Interviewer: How does a binder grip a surface where hydrophobic side chains lie among exposed backbone and charged groups? That is the problem facing an 89-residue minibinder against a CoA-binding domain-containing protein from Clostridiaceae.

The target: MEISEFKSKKIWAVVGSIHNKEKFAYKIYKFLQEKGYIVYPVDPSGKSIDGKKSYTSLLELPEIPDAVDMVINPVKGVEYINQIKQLEIKYLWFQPGAESMELIERASSSGINVVYNKCVLVEFK

The starting binder: MLQEMRRRMLEYARKHGSPESIRIINELVDLIEAIEKGELKDEELSSEAADDLFEAKNPMYIFMKEPEVFPLLIRKADAFVRKVRAARQ

Predicted starting complex, target first:
Amino acid sequence: MEISEFKSKKIWAVVGSIHNKEKFAYKIYKFLQEKGYIVYPVDPSGKSIDGKKSYTSLLELPEIPDAVDMVINPVKGVEYINQIKQLEIKYLWFQPGAESMELIERASSSGINVVYNKCVLVEFK
Amino acid sequence: MLQEMRRRMLEYARKHGSPESIRIINELVDLIEAIEKGELKDEELSSEAADDLFEAKNPMYIFMKEPEVFPLLIRKADAFVRKVRAARQ
Repeated sequence: MEISEFKSKKIWAVVGSIHNKEKFAYKIYKFLQEKGYIVYPVDPSGKSIDGKKSYTSLLELPEIPDAVDMVINPVKGVEYINQIKQLEIKYLWFQPGAESMELIERASSSGINVVYNKCVLVEFK
Repeated sequence: MLQEMRRRMLEYARKHGSPESIRIINELVDLIEAIEKGELKDEELSSEAADDLFEAKNPMYIFMKEPEVFPLLIRKADAFVRKVRAARQ
């Protein structure tokens, strides 16, 4: 799968503990926004980001993103794989440590373009 | 890829780190290898340990291009290694 196709997508969702400014989900969220992407924050905790509530699921977003960056451990990520399939999102990026063989197989078998073992903070520079 | 990252982290640690950072790097990479080989399953990790693994792997990948992340990498790796050790006794 070519990284360039991912870079060309404009609307992203970041899934992770974005409310915590010391974690990579927050850093990635801010980084992608600074690069000019439209980025929706999906945080399963429902905790505020800068005093505002985040979305808790992809199903709540005001539009369907072109791509998802999974920045969450694979146990918690299962639910979001199901939502990605339901919304027919075709571009899925697992940050290092967010993937599992099972999750990769679930997504790939549904025709989703999957990247893993790569970090957007490196590849999108 | 993982062994190349180990080599570069260790080389940097020999110049700029401590014996402690060298131990942490080796323990981190050994645990990641164990998970990849199926010798340690994701379901055997506590939720907190799984979060810490995630937090350590991202700066590993950043380090390959931006070595100044090294102190953050070591702090995140240490947190993960400690939690795995505590969970396994």

Designer: Mostly through its third helix, which holds every binder position we discuss unless I say otherwise. All structures and outcomes here are computed predictions, not measurements.

Interviewer: What does S to N at position 47 do?

Designer: It is predicted to be neutral, so the start remains the current lead. Serine only grazes the target's N73 and K76, and asparagine finds no lasting partner.

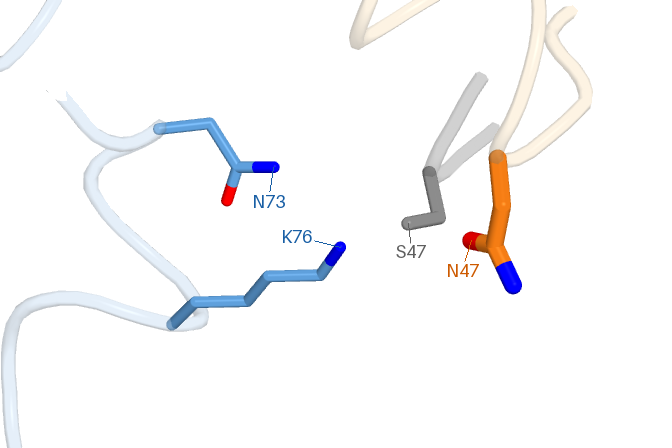
S to N at position 47 near target N73 and K76, with the old side chain gray, the new one orange and target residues blue. These views use one predicted model apiece and draw its polar contacts as dashes; the description keeps to bonds found in a majority of the models.

Interviewer: And Y to L at position 61?

Designer: That candidate comes out behind. Tyrosine rests against the target's P96 and N117. With leucine the binder has no reliable placement, so a need for the ring is only an inference.

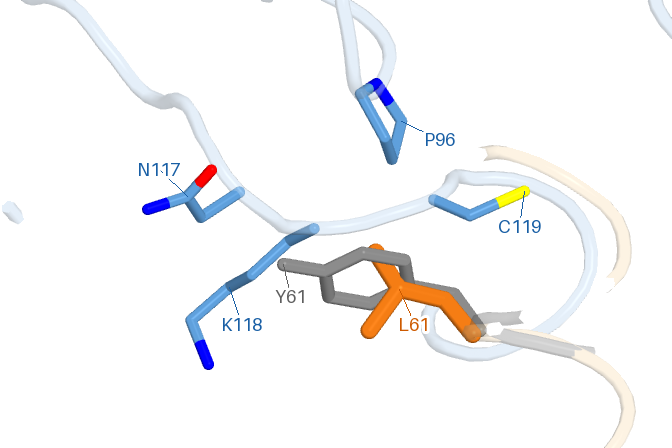
Y to L at position 61, with target P96, N117, K118 and C119.

Interviewer: E to N at position 55?

Designer: The swap is predicted to be deleterious. Glutamate lies against target K23 and hydrogen-bonds to the backbone of target F24. The shorter asparagine may not reach, though its complex is too uncertain to tell.

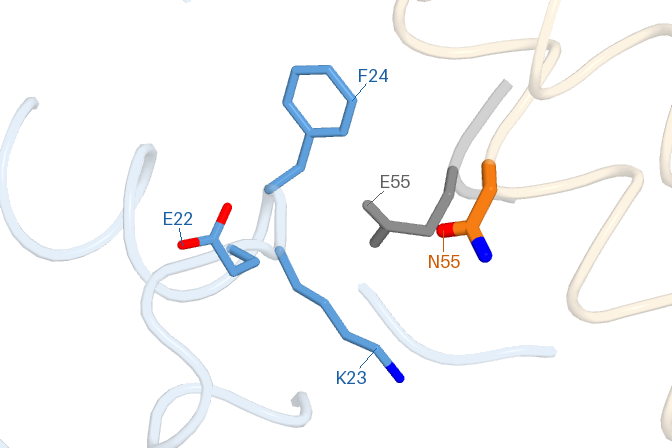
E to N at position 55, with target E22, K23 and F24.

Interviewer: What about Y to F at position 61?

Designer: It comes out ahead and becomes the current lead. Phenylalanine keeps the contacts with target P96 and N117. Aromatic rings stack well on proline, and the hydroxyl may have been costly to bury.

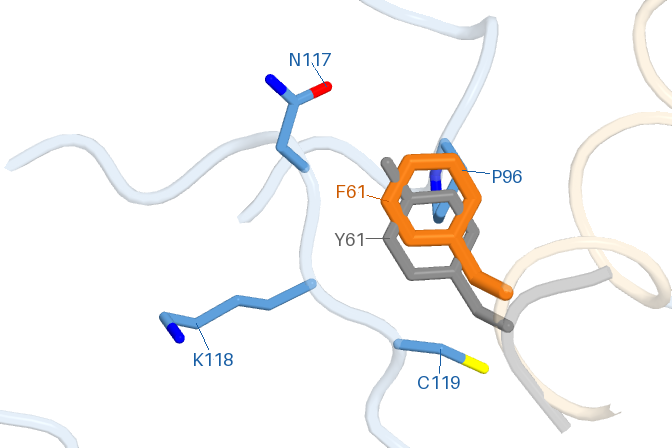
Y to F at position 61, beside target P96 and N117.

Interviewer: F to M at position 54, together with N to Y at position 58?

Designer: The pair comes out level and is not kept. Methionine retains target V71 and G97 but exchanges Q95, P96 and A98 for I72 and N73. Tyrosine gives up asparagine's hydrogen bonds to target Q95 and the P96 backbone for broader packing, reaching I28, V71 and C119. Gains and losses may cancel.

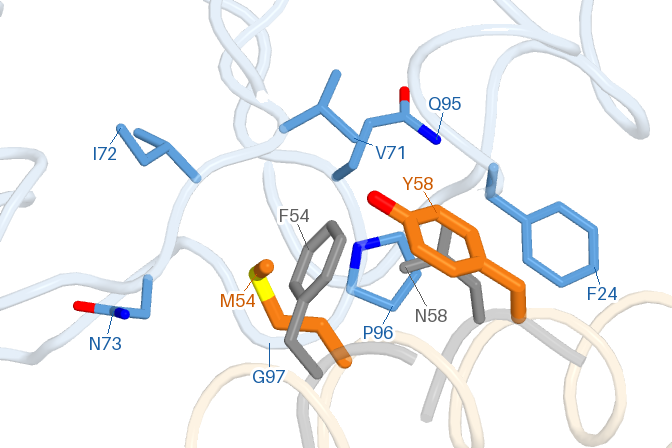
F to M at position 54 and N to Y at position 58, with target F24, V71, Q95 and P96.

Interviewer: D to S at position 51?

Designer: This falls behind in the prediction. Aspartate hydrogen-bonds to target N73 and forms a salt bridge with target K76. Serine instead hydrogen-bonds to target K23, probably a poor substitute for a negative charge near those lysines.

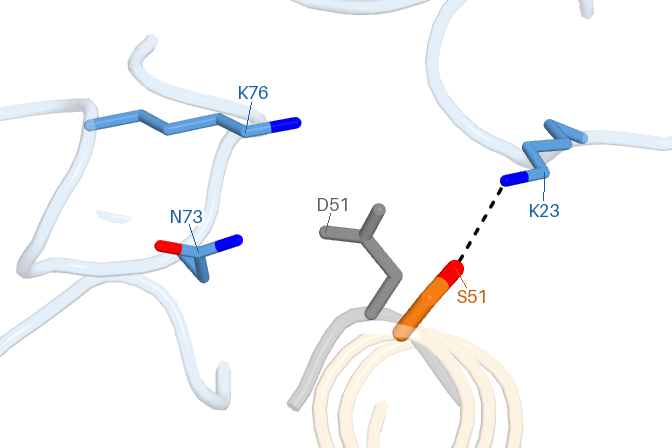
D to S at position 51, with target K23, N73 and K76.

Interviewer: D to N at position 51, plus K to L at the binder's position 76, in helix 4?

Designer: That lands far behind. Asparagine removes the charge, and leucine cannot make lysine's hydrogen bond to the backbone of target E22. No dependable arrangement emerges, and the blame cannot be divided.

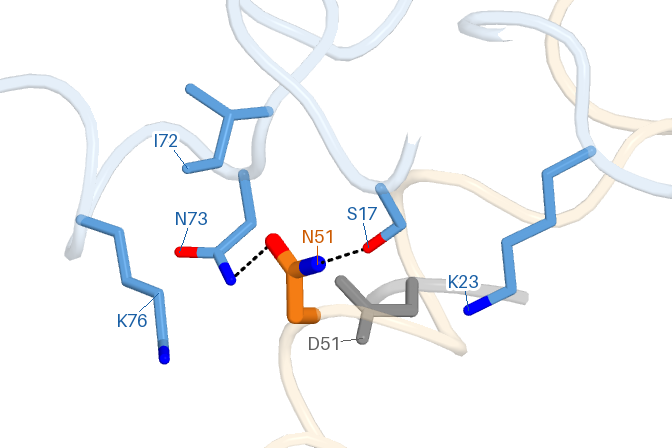
D to N at position 51, with target K23, I72, N73 and K76.

Interviewer: How does P to L at position 59 fare?

Designer: It is predicted to be deleterious. Both residues touch target F24, but binder D51 now leaves target N73 and K76 for K23, and binder K76 loses its bond to target E22. The extra bulk may shift the helix.

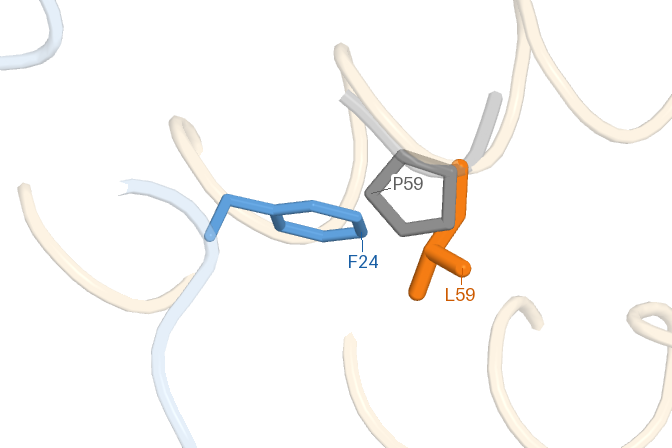
P to L at position 59, beside target F24.

Interviewer: D to Y at position 51 with F to Q at position 61?

Designer: The prediction puts it far behind. It removes both the charge facing target K76 and the ring against target P96. Either could matter, and the modelled complex is too doubtful to show new contacts.

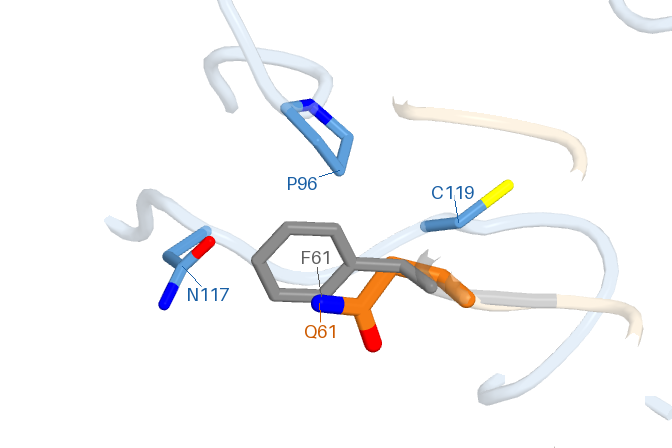
F to Q at position 61, with target P96, N117 and C119.

Interviewer: And P to A at position 59?

Designer: It comes out far ahead, making it the current lead. Alanine still touches target F24, while binder S47 gains a hydrogen bond to target K76 and binder D51 a salt bridge to target K23. Some contacts with target P96 go. Alanine plausibly restores the helical backbone bonding that proline interrupts, without leucine's bulk.

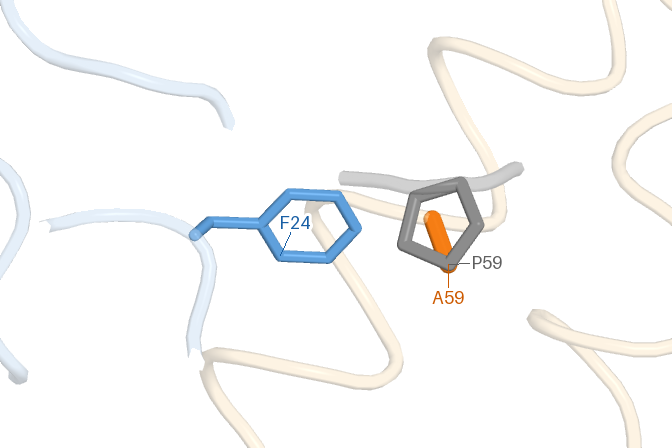
P to A at position 59, beside target F24.

Interviewer: D to N at position 51 with F to S at position 61?

Designer: Together they are predicted to be strongly deleterious. Asparagine keeps the hydrogen bond to target N73 but loses the salt bridges to K23 and K76. Serine reaches target P96 but no longer N117. Losing the charge and losing the ring may both contribute.

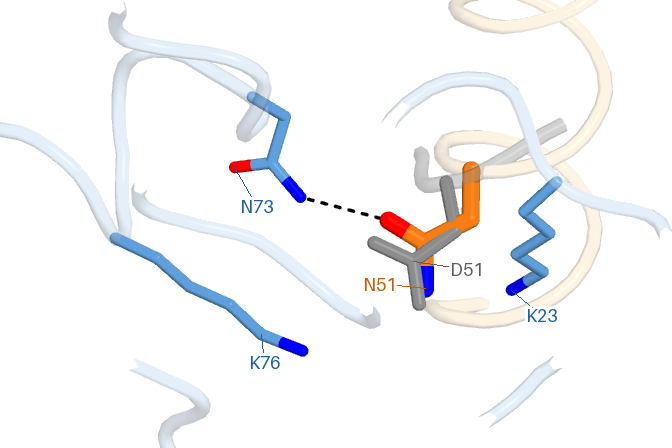
D to N at position 51, among target K23, N73 and K76.

Interviewer: S to D at position 47 and F to I at position 54?

Designer: This candidate comes out ahead, and both swaps join the current lead. Aspartate leans against target K76 in place of serine's hydrogen bond, and their opposite charges may help. Isoleucine drops target Q95 but still covers V71, I72, N73, G97 and A98. Elsewhere, binder K57 gains a salt bridge to target E99, while binder D51 loses its bridge to target K23. Neither swap can be credited alone.

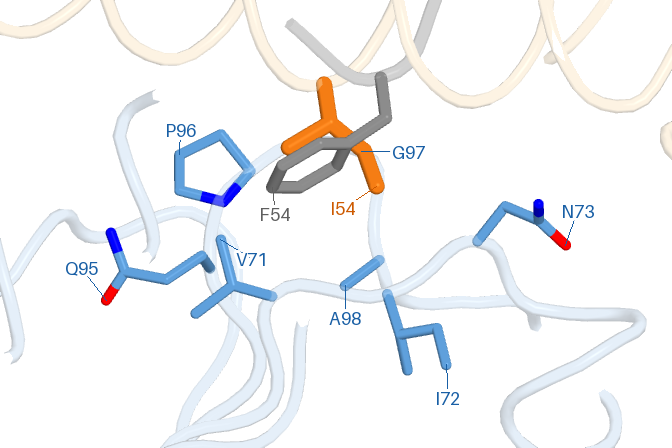
F to I at position 54, with target V71, I72, N73, G97 and A98.

Interviewer: A to L at position 50, with E to S at loop position 66?

Designer: The predicted effect is neutral, so the current lead stands. Leucine adds target V75 to alanine's contact with N73, while serine forfeits the salt bridge to target K125. These may offset each other, or both may matter little.

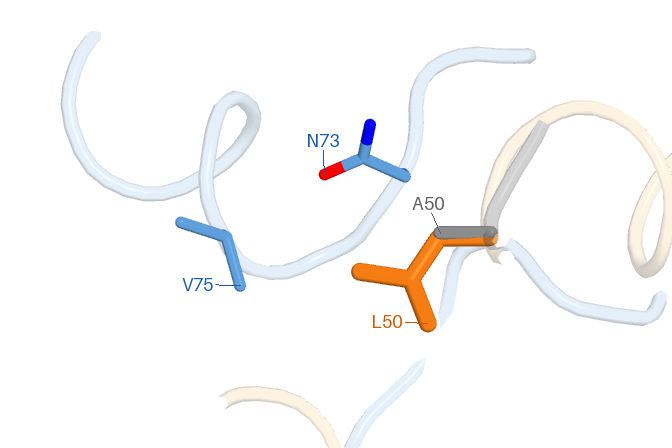
A to L at position 50, with target N73 and V75.

Interviewer: K to D at position 57 and I to L at position 62?

Designer: They come out even with the current lead and are left aside. Aspartate stays against target P96, trading the E99 salt bridge for a hydrogen bond to the G97 backbone. Leucine meets target F24 and L121, just as isoleucine does.

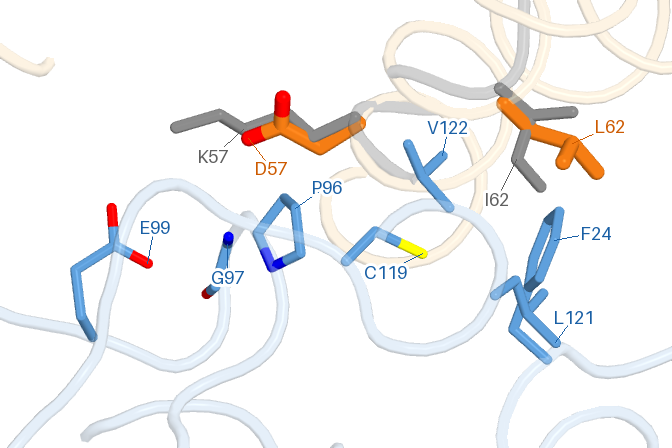
K to D at position 57 and I to L at position 62, with target F24, P96, G97, E99 and L121.

Interviewer: E to Q at position 55?

Designer: It is predicted to be neutral and is not carried forward. Glutamine preserves the contacts with target K23 and F24, including the backbone hydrogen bond, although others rearrange. Set beside asparagine's result, this suggests that length matters more than charge here.

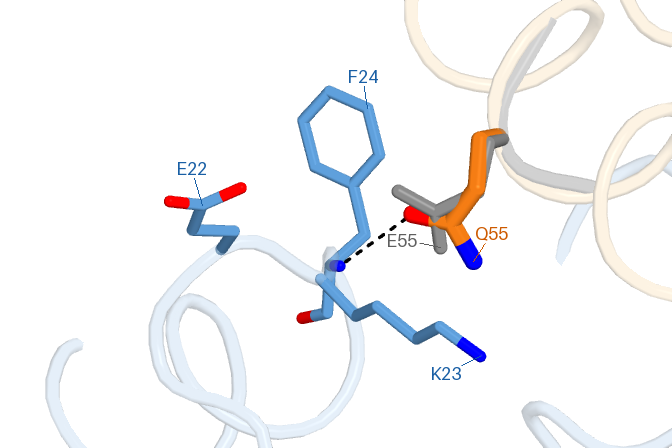
E to Q at position 55, with target E22, K23 and F24.

Interviewer: F to H at position 61?

Designer: The prediction is about level, so phenylalanine stays. Histidine holds target P96 and N117 but misses K118, which phenylalanine touches in the current lead. Another flat ring apparently serves.

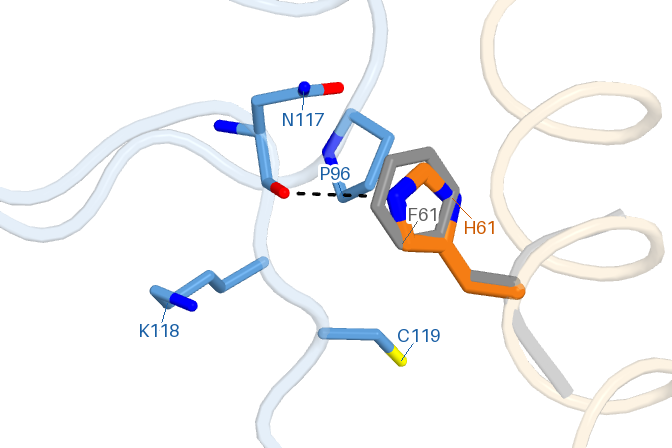
F to H at position 61, with target P96, N117 and K118.

Interviewer: Which candidate is best overall?

Designer: The one combining S to D at position 47, F to I at position 54, P to A at position 59 and Y to F at position 61. It comes out far ahead of the start, with a confidently predicted interface.

Its sequence: MLQEMRRRMLEYARKHGSPESIRIINELVDLIEAIEKGELKDEELSDEAADDLIEAKNAMFIFMKEPEVFPLLIRKADAFVRKVRAARQ

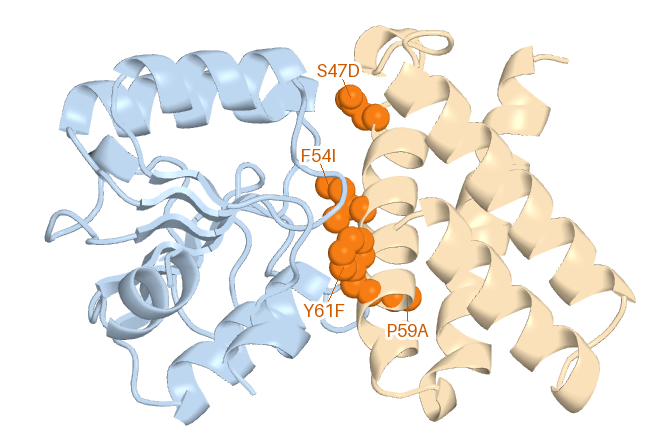
The whole final complex, with the target pale blue, the binder pale orange and side chains that differ from the start as orange spheres.

Interviewer: So what does this target want from a binder?

Designer: The predictions favor a helix with small alanine at 59 against target F24, and an aromatic ring at 61 against target P96 and N117, preferably phenylalanine or histidine. They favor aspartate at 51 near target N73 and the nearby lysines, and glutamate or glutamine at 55 to reach the target's F24 backbone. A hydrophobic side chain at 54 covers the patch around target V71 and G97, with isoleucine doing well alongside aspartate at 47. Positions 50, 57, 58, 62 and 66 look more tolerant, though only paired swaps support that. Avoid proline or leucine at 59, shortening 55 to asparagine, removing the charge at 51, or giving up the ring at 61.